Biochemist: What surface does this antibody Fv cover on its target, the phosphocarrier protein HPr from a Planctomycetota bacterium?

Target: MELRRTVHVVNEQGLHARPCHAVVAMALEYLAELSVCHGEYQVNGKSILSLMTLNAPQGTELLLVASGADAAQLLDVLEDLFRAGFAIGES

Starting design: VH: QVQLQQPGAELVKPGASVKLSCKASGYDIDDGIIHWVKQRPGRGLEWIGRILDVVGFIKYNEKFKSKATLTVDKPSSTAYMQLSSLTSEDSAVYYCARIMHSQGIIIAYWGQGTTLTVSS VL: QAVVTQESALTTSPGETVTLTCRSSTGAITESDGANWVQEKPDHLFTGLIGGTNKRLPGVPARFSGSLIGDKAALTITGAQTEDEAIYFCALRYSYFFVFGGGTKLTVL

A model of the two together, with the target as the first chain:
Amino acid sequence: MELRRTVHVVNEQGLHARPCHAVVAMALEYLAELSVCHGEYQVNGKSILSLMTLNAPQGTELLLVASGADAAQLLDVLEDLFRAGFAIGES
Amino acid sequence: QVQLQQPGAELVKPGASVKLSCKASGYDIDDGIIHWVKQRPGRGLEWIGRILDVVGFIKYNEKFKSKATLTVDKPSSTAYMQLSSLTSEDSAVYYCARIMHSQGIIIAYWGQGTTLTVSS
Amino acid sequence: QAVVTQESALTTSPGETVTLTCRSSTGAITESDGANWVQEKPDHLFTGLIGGTNKRLPGVPARFSGSLIGDKAALTITGAQTEDEAIYFCALRYSYFFVFGGGTKLTVL
């Protein structure tokens, strides 16, 4: 079953290499497939290189699309990660 | 080859704090989630928490939230767990561990553990 | 908080098939719980065996298999060997957390 979650890029520098790495490192702890969408542009959420092609600045709205046994849990943890601004800067 | 290196033992007094280290080597720096686990004799294993070291994003088991503090020093590739206000209940073996991601979620790579003894 | 329950001890013989089980206090174990099996040998030597219910870590012998049986997760050793004498822990995923069972001591005589 496919589940969807809207998230926002809240950190100042946007979805650059370190945030992309964080998304992948987190997502790899889950069985579910993950896609990240910006409009019609869709990338593999478990690929750092693919995520970097989003080049999403601060304020960008993204759609997380997950399917698999633990898709709900994956979306929950990723939403927390996005909401925390990827914890960058240790604010 | 992934290796997690931990000191073998620590002896500390009640009321003190201790900072346990876990030096990671032989892995892609980008796989950086370190989990911490407590083992007491006859009590099995307890998950303490994890740190996503690329960005310092941390989650704790609520039982350990006031006891443990997780950090990472990226230049040395070393994760740390500080345990505060030590009591005899904190005497245990503490492991750091990492997940193997290739075929699902397997807690594959374990340090050899640090034996902490809290004694007056 | 969830409690994960395992047999405290089991005895088998070389060549026999033995099944270790893992039960959750919160209900039936499903694939979303991502059941892990971890082996502890003497001197605190921990090795991951199975994750995601049934996925073997590369290098783990084929005699180890994971499954769901009824409401439980199971680790089956088909044709046990003397070196399989160890403590086996089950771990279940709850969001960010792993909850470990108490461990099953397997004796191979």

Structural biologist: A helical face and its adjoining loops, where nonpolar side chains lie among acidic ones. None of these binders has been made or assayed, so structures and outcomes alike are predictions. Numbering is sequential along each chain, and residues not marked heavy-chain or light-chain are the target's.

Biochemist: The first trial changes heavy-chain phenylalanine 57 to serine. The ring rests against the target's Met26, Asp80, Leu81, Ala84 and Ala87. Might this variant be expected to bind more poorly?

Structural biologist: Yes, far poorer binding is expected. Serine only grazes the target, probably being too small and polar to cover this largely hydrophobic patch.

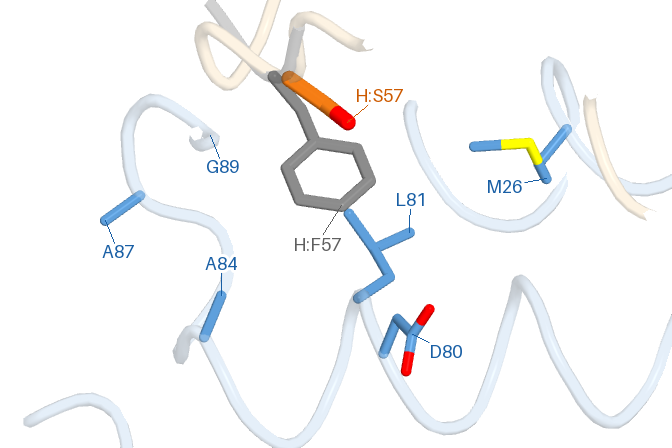
Heavy-chain phenylalanine 57 to serine near Met26, Asp80 and Leu81, with the old side chain gray, the new one orange and target residues blue. Dashes in these pictures mark polar contacts in a single prediction; a bond that most other predictions lack is treated as absent in the text.

Biochemist: Light-chain Arg93 hydrogen-bonds to Tyr30 and the Glu29 backbone. Does changing arginine 93 to tyrosine leave predicted binding intact?

Structural biologist: No, it impairs it severely. No reliable pose emerges, though a rigid ring plausibly cannot reproduce arginine's reach and hydrogen bonding.

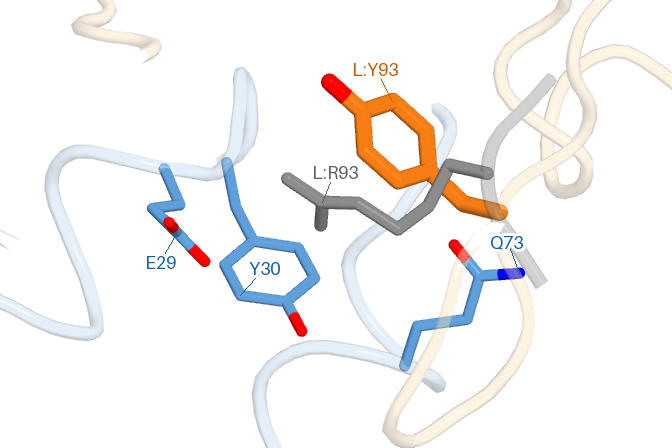
Light-chain arginine 93 to tyrosine, with target Glu29, Tyr30 and Gln73.

Biochemist: Take heavy-chain histidine 101 to asparagine with light-chain tyrosine 96 to asparagine. The histidine touches Leu28; the tyrosine touches Val77 and hydrogen-bonds to Asp80. Any binding penalty?

Structural biologist: None; it's a predicted bonus, and this becomes the incumbent. Heavy-chain Asn101 hydrogen-bonds to the Leu28 backbone, and light-chain Asn96 to Tyr30 and the Gln73 backbone. Short amides seem to suit these polar groups, although the credit cannot be divided.

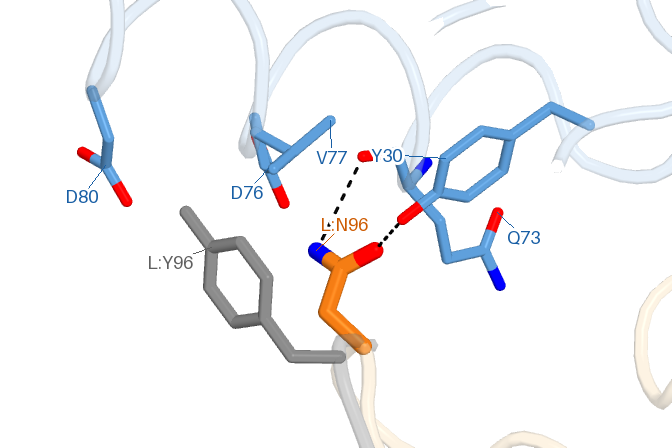
Light-chain tyrosine 96 to asparagine, with target Tyr30, Gln73, Val77 and Asp80.

Biochemist: Heavy-chain Val55 now contacts Ala22 and Phe86, and shares a backbone hydrogen bond with Ile88. Should I expect valine 55 to histidine to boost binding?

Structural biologist: No, expect a steep decline. The placement becomes uncertain; perhaps a larger, polar ring fits this nonpolar spot badly.

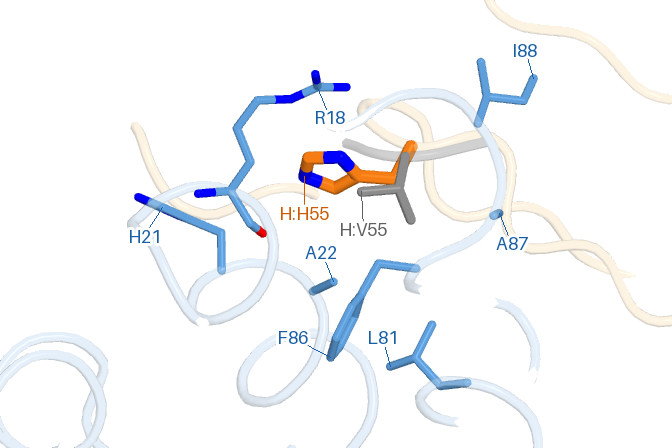
Heavy-chain valine 55 to histidine, laid onto the earlier design's pose beside target Ala22, Phe86 and Ile88.

Biochemist: Heavy-chain Gly56 brushes Ile88, and light-chain Ser32 sits against Ala69. Are glycine 56 to aspartate and serine 32 to asparagine tolerated together without loss of affinity?

Structural biologist: No, predicted affinity is lost. The asparagine's backbone hydrogen-bonds to Ala69 and Gln73, but the aspartate hardly reaches Ala87, and heavy-chain Val55 loses its bond to Ile88. Replacing glycine may disturb that loop, though either edit could be responsible.

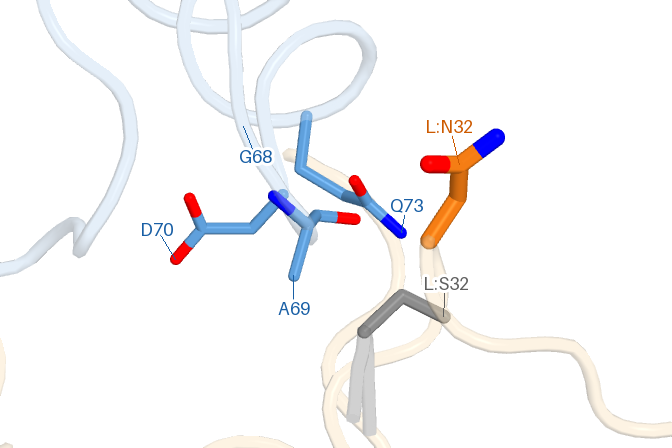
Light-chain serine 32 to asparagine, with target Ala69, Asp70 and Gln73.

Biochemist: Consider heavy-chain glycine 56 to tryptophan plus heavy-chain isoleucine 105 to tryptophan. The glycine skims Ile88; the isoleucine lies along Glu29, Tyr30 and Leu31. Stronger than the incumbent, or weaker?

Structural biologist: A weaker binder, by prediction. Heavy-chain Trp105 keeps only Glu29, and heavy-chain Trp56 scarcely meets Ala87. The extra bulk apparently finds nothing to fill.

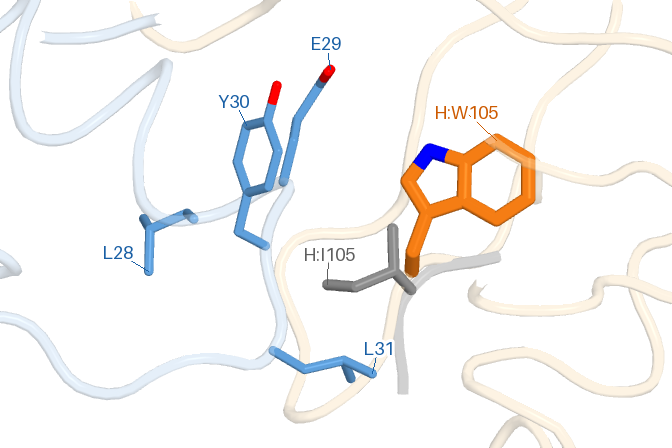
Heavy-chain isoleucine 105 to tryptophan, with target Glu29, Tyr30 and Leu31.

Biochemist: Light-chain Asn96 bonds to Tyr30 and the Gln73 backbone. With asparagine 96 to methionine, might we expect poorer binding?

Structural biologist: Yes, much poorer binding is expected. Methionine lies against Val77 and Asp80, roughly where tyrosine did, and loses both hydrogen bonds. This single edit suggests that those bonds outweigh nonpolar contact here.

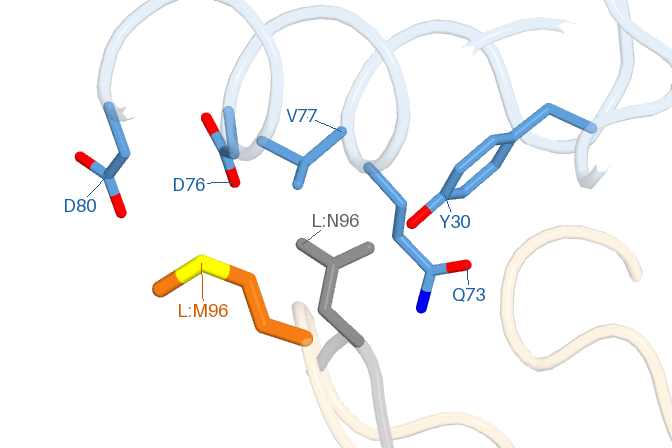
Light-chain asparagine 96 to methionine, with target Tyr30, Gln73, Val77 and Asp80.

Biochemist: Heavy-chain Leu52 nestles against Ala22 and Met26. Does leucine 52 to phenylalanine leave binding intact?

Structural biologist: No, predicted binding is badly impaired, with no dependable pose. The ring may be too large to sit so close to the helix.

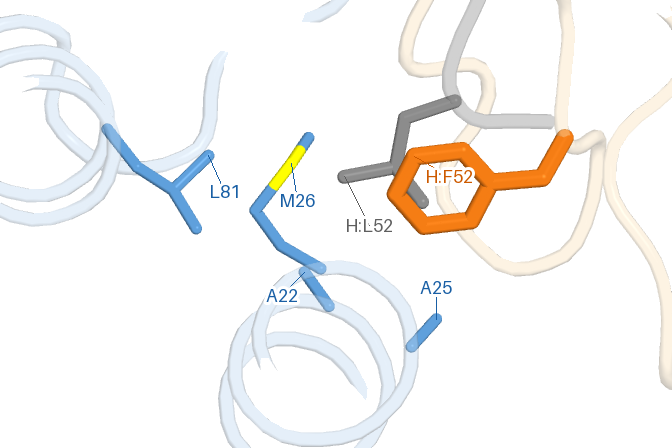
Heavy-chain leucine 52 to phenylalanine, with target Ala22, Ala25 and Met26.

Biochemist: Heavy-chain Val55 meets Ala22, Phe86 and Ile88, while light-chain Gly52 grazes Leu31. Any penalty from valine 55 to phenylalanine with glycine 52 to tyrosine?

Structural biologist: Yes, a large predicted penalty, and the pose is unresolved. Both rings tried at heavy-chain 55 fare badly, hinting at limited room, but the tyrosine could contribute.

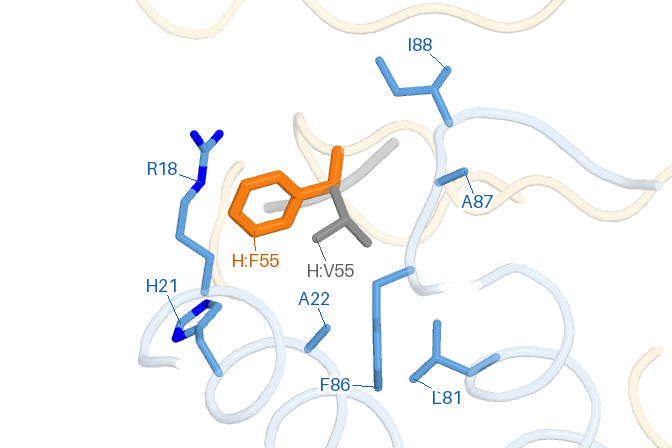
Heavy-chain valine 55 to phenylalanine, with target Ala22, Phe86 and Ile88.

Biochemist: This trial combines heavy-chain isoleucine 33 to asparagine, valine 54 to arginine and glycine 56 to arginine with light-chain arginine 93 to tryptophan. In order, the old residues touch Met26 and Glu29; Arg18, His21 and Ala22; Ile88, faintly; and Glu29 and Tyr30. Should I expect a boost?

Structural biologist: No, expect a sharp decline. Heavy-chain Asn33 hydrogen-bonds to Glu29 and heavy-chain Arg56 forms a salt bridge with Glu90. However, heavy-chain Arg54 puts positive charge against Arg18, and light-chain Trp93 lacks the bond to the Glu29 backbone. Either might outweigh the gains.

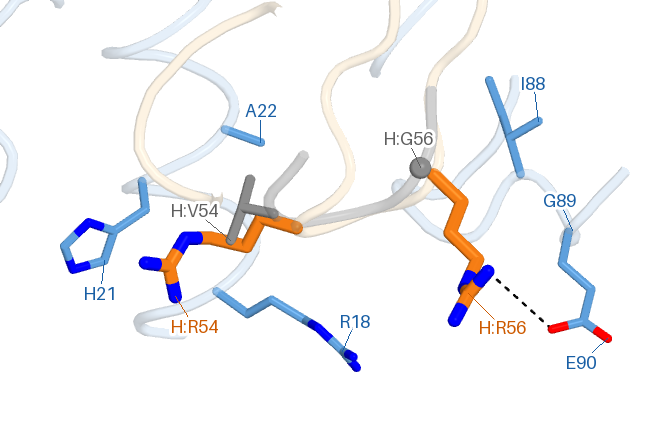
Heavy-chain valine 54 to arginine and glycine 56 to arginine, with target Arg18, His21 and Glu90.

Biochemist: Next come heavy-chain phenylalanine 57 to leucine, asparagine 101 to serine and isoleucine 105 to tyrosine, with light-chain serine 32 to tyrosine. The old residues contact, respectively, Met26, Asp80 and Leu81; Leu28; Glu29 through Leu31; and Ala69. Is that tolerated?

Structural biologist: No, much predicted affinity is lost. With several edits and no trustworthy pose, contacts cannot identify the cause.

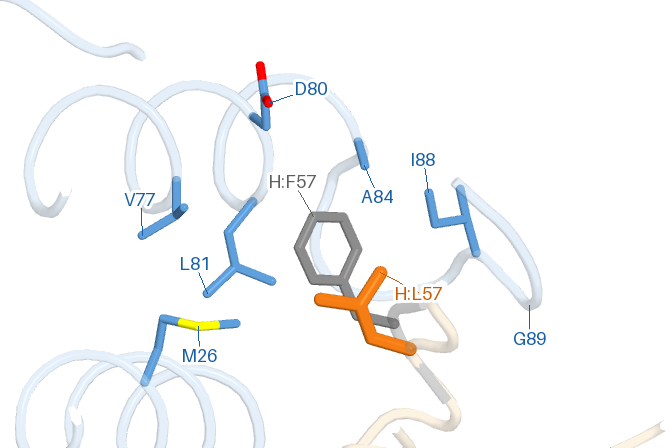
Heavy-chain phenylalanine 57 to leucine, with target Met26, Asp80 and Leu81.

Biochemist: What about heavy-chain isoleucine 105 to proline alone, where it lines Glu29, Tyr30 and Leu31? A stronger binder or a weaker one?

Structural biologist: A stronger one in the model, and the new incumbent. Proline keeps those contacts, and the light-chain Ser32 backbone gains a hydrogen bond to Gln73. Proline may stiffen its loop in a useful shape, which contacts alone cannot establish.

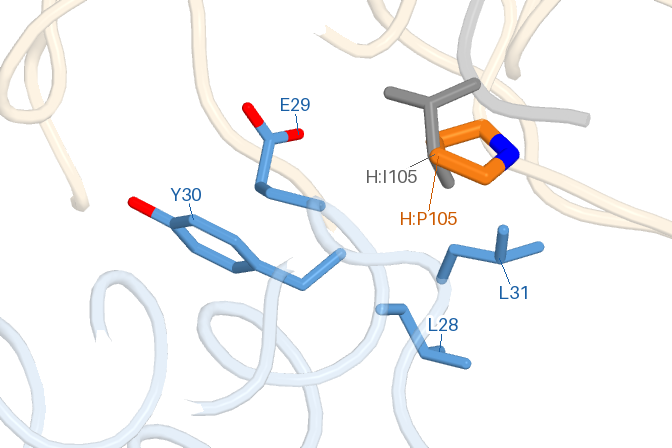
Heavy-chain isoleucine 105 to proline, with target Glu29, Tyr30 and Leu31.

Biochemist: Now take heavy-chain isoleucine 29 to phenylalanine, isoleucine 33 to serine and isoleucine 34 to methionine, with light-chain lysine 55 to arginine. Heavy-chain Ile33 touches Met26 and Glu29, the other isoleucines make no lasting target contact, and the lysine meets Leu31. Might this bind more poorly?

Structural biologist: No; it is predicted to bind better, and becomes the incumbent. Heavy-chain Ser33 hydrogen-bonds to Glu29 through both backbone and side chain, although heavy-chain His35 loses its bond there and heavy-chain Asn101 its bond to Leu28. The arginine keeps Leu31, and the other two still lack steady contact. A hydroxyl plausibly suits the carboxylate, but no edit is isolated.

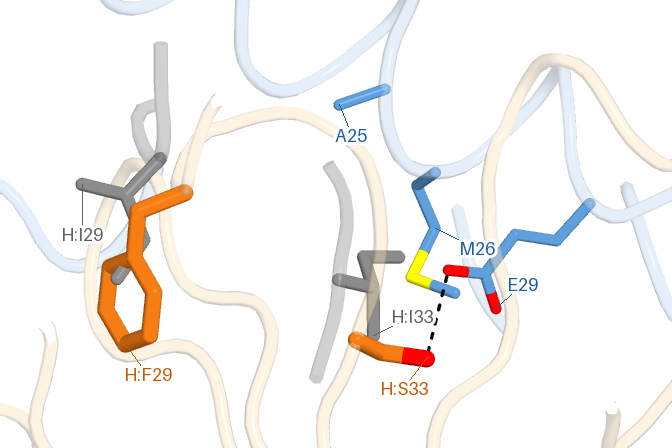
Heavy-chain isoleucine 33 to serine and isoleucine 29 to phenylalanine, with target Ala25, Met26 and Glu29.

Biochemist: Heavy-chain Asn101 now touches Ala25 and Leu28, and heavy-chain Pro105 touches Leu31. Do asparagine 101 to histidine and proline 105 to leucine together leave binding intact?

Structural biologist: No, they impair predicted binding. The histidine hydrogen-bonds to Glu29 and the leucine spans Glu29 through Leu31, but the pose shifts and heavy-chain Ser33 loses its backbone bond to Glu29. The larger pair may displace the binder.

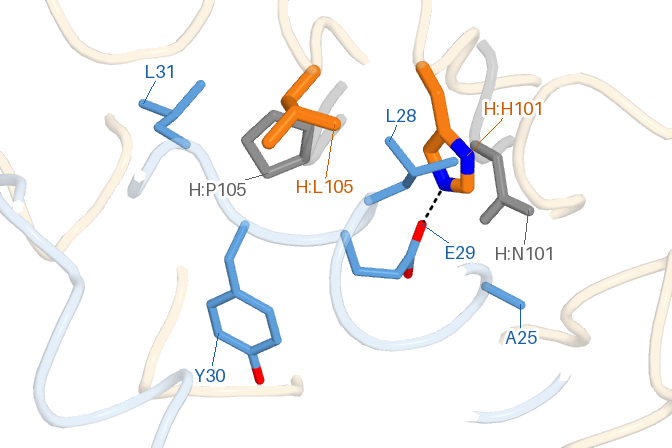
Heavy-chain asparagine 101 to histidine and proline 105 to leucine, with target Leu28, Glu29 and Leu31.

Biochemist: Light-chain Tyr94 only brushes Gln73. Any penalty from tyrosine 94 to leucine?

Structural biologist: None predicted, and no bonus either, so the incumbent stays. Leucine is just as peripheral, which probably explains it.

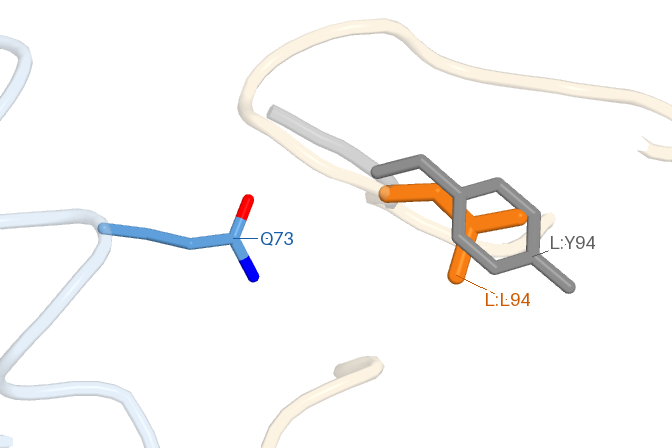
Light-chain tyrosine 94 to leucine, with target Gln73.

Biochemist: Light-chain Glu31 hardly reaches Ala69. Should I expect glutamate 31 to aspartate to boost binding?

Structural biologist: No, expect about the same, and the incumbent remains. Aspartate keeps the charge and the marginal contact, so length seems unimportant.

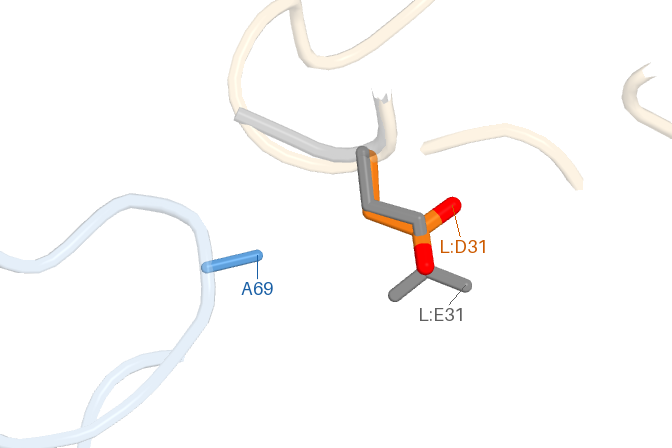
Light-chain glutamate 31 to aspartate, with target Ala69.

Biochemist: Which design is best overall?

Structural biologist: The one carrying heavy-chain Phe29, Ser33, Met34, Asn101 and Pro105 with light-chain Arg55 and Asn96. It has a confidently modelled interface and is predicted to bind far better than the start.

Final design: VH: QVQLQQPGAELVKPGASVKLSCKASGYDFDDGSMHWVKQRPGRGLEWIGRILDVVGFIKYNEKFKSKATLTVDKPSSTAYMQLSSLTSEDSAVYYCARIMNSQGPIIAYWGQGTTLTVSS VL: QAVVTQESALTTSPGETVTLTCRSSTGAITESDGANWVQEKPDHLFTGLIGGTNRRLPGVPARFSGSLIGDKAALTITGAQTEDEAIYFCALRYSNFFVFGGGTKLTVL

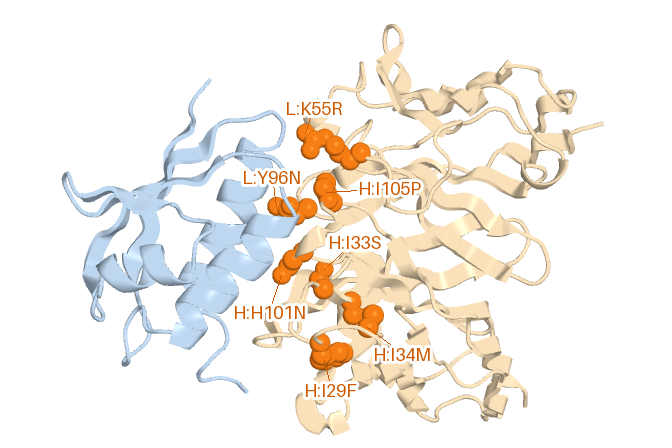
The whole final complex, with the target pale blue, the binder pale orange and side chains that differ from the start as orange spheres.

Biochemist: So what does this target want?

Structural biologist: The predictions favor a nonpolar cluster over the target's Ala22, Met26 and Leu81: phenylalanine at heavy-chain 57, with the smaller leucine at 52 and valines at 54 and 55. Around Tyr30 and Gln73 they favor hydrogen bonders, namely light-chain Asn96 and Arg93, the latter finally pairing with Asp70. Compact heavy-chain Pro105 suits Leu31. Less certainly, since they arrive with other edits, heavy-chain Ser33 suits Glu29 and heavy-chain Asn101 suits Leu28.

They disfavor shrinking heavy-chain 57, putting methionine at light-chain 96, and placing aromatic rings at heavy-chain 52 or 55 or light-chain 93. Replacing heavy-chain Gly56, adding bulk at heavy-chain 105 and bringing more positive charge near Arg18 also look unfavorable, though only ever seen in combined edits.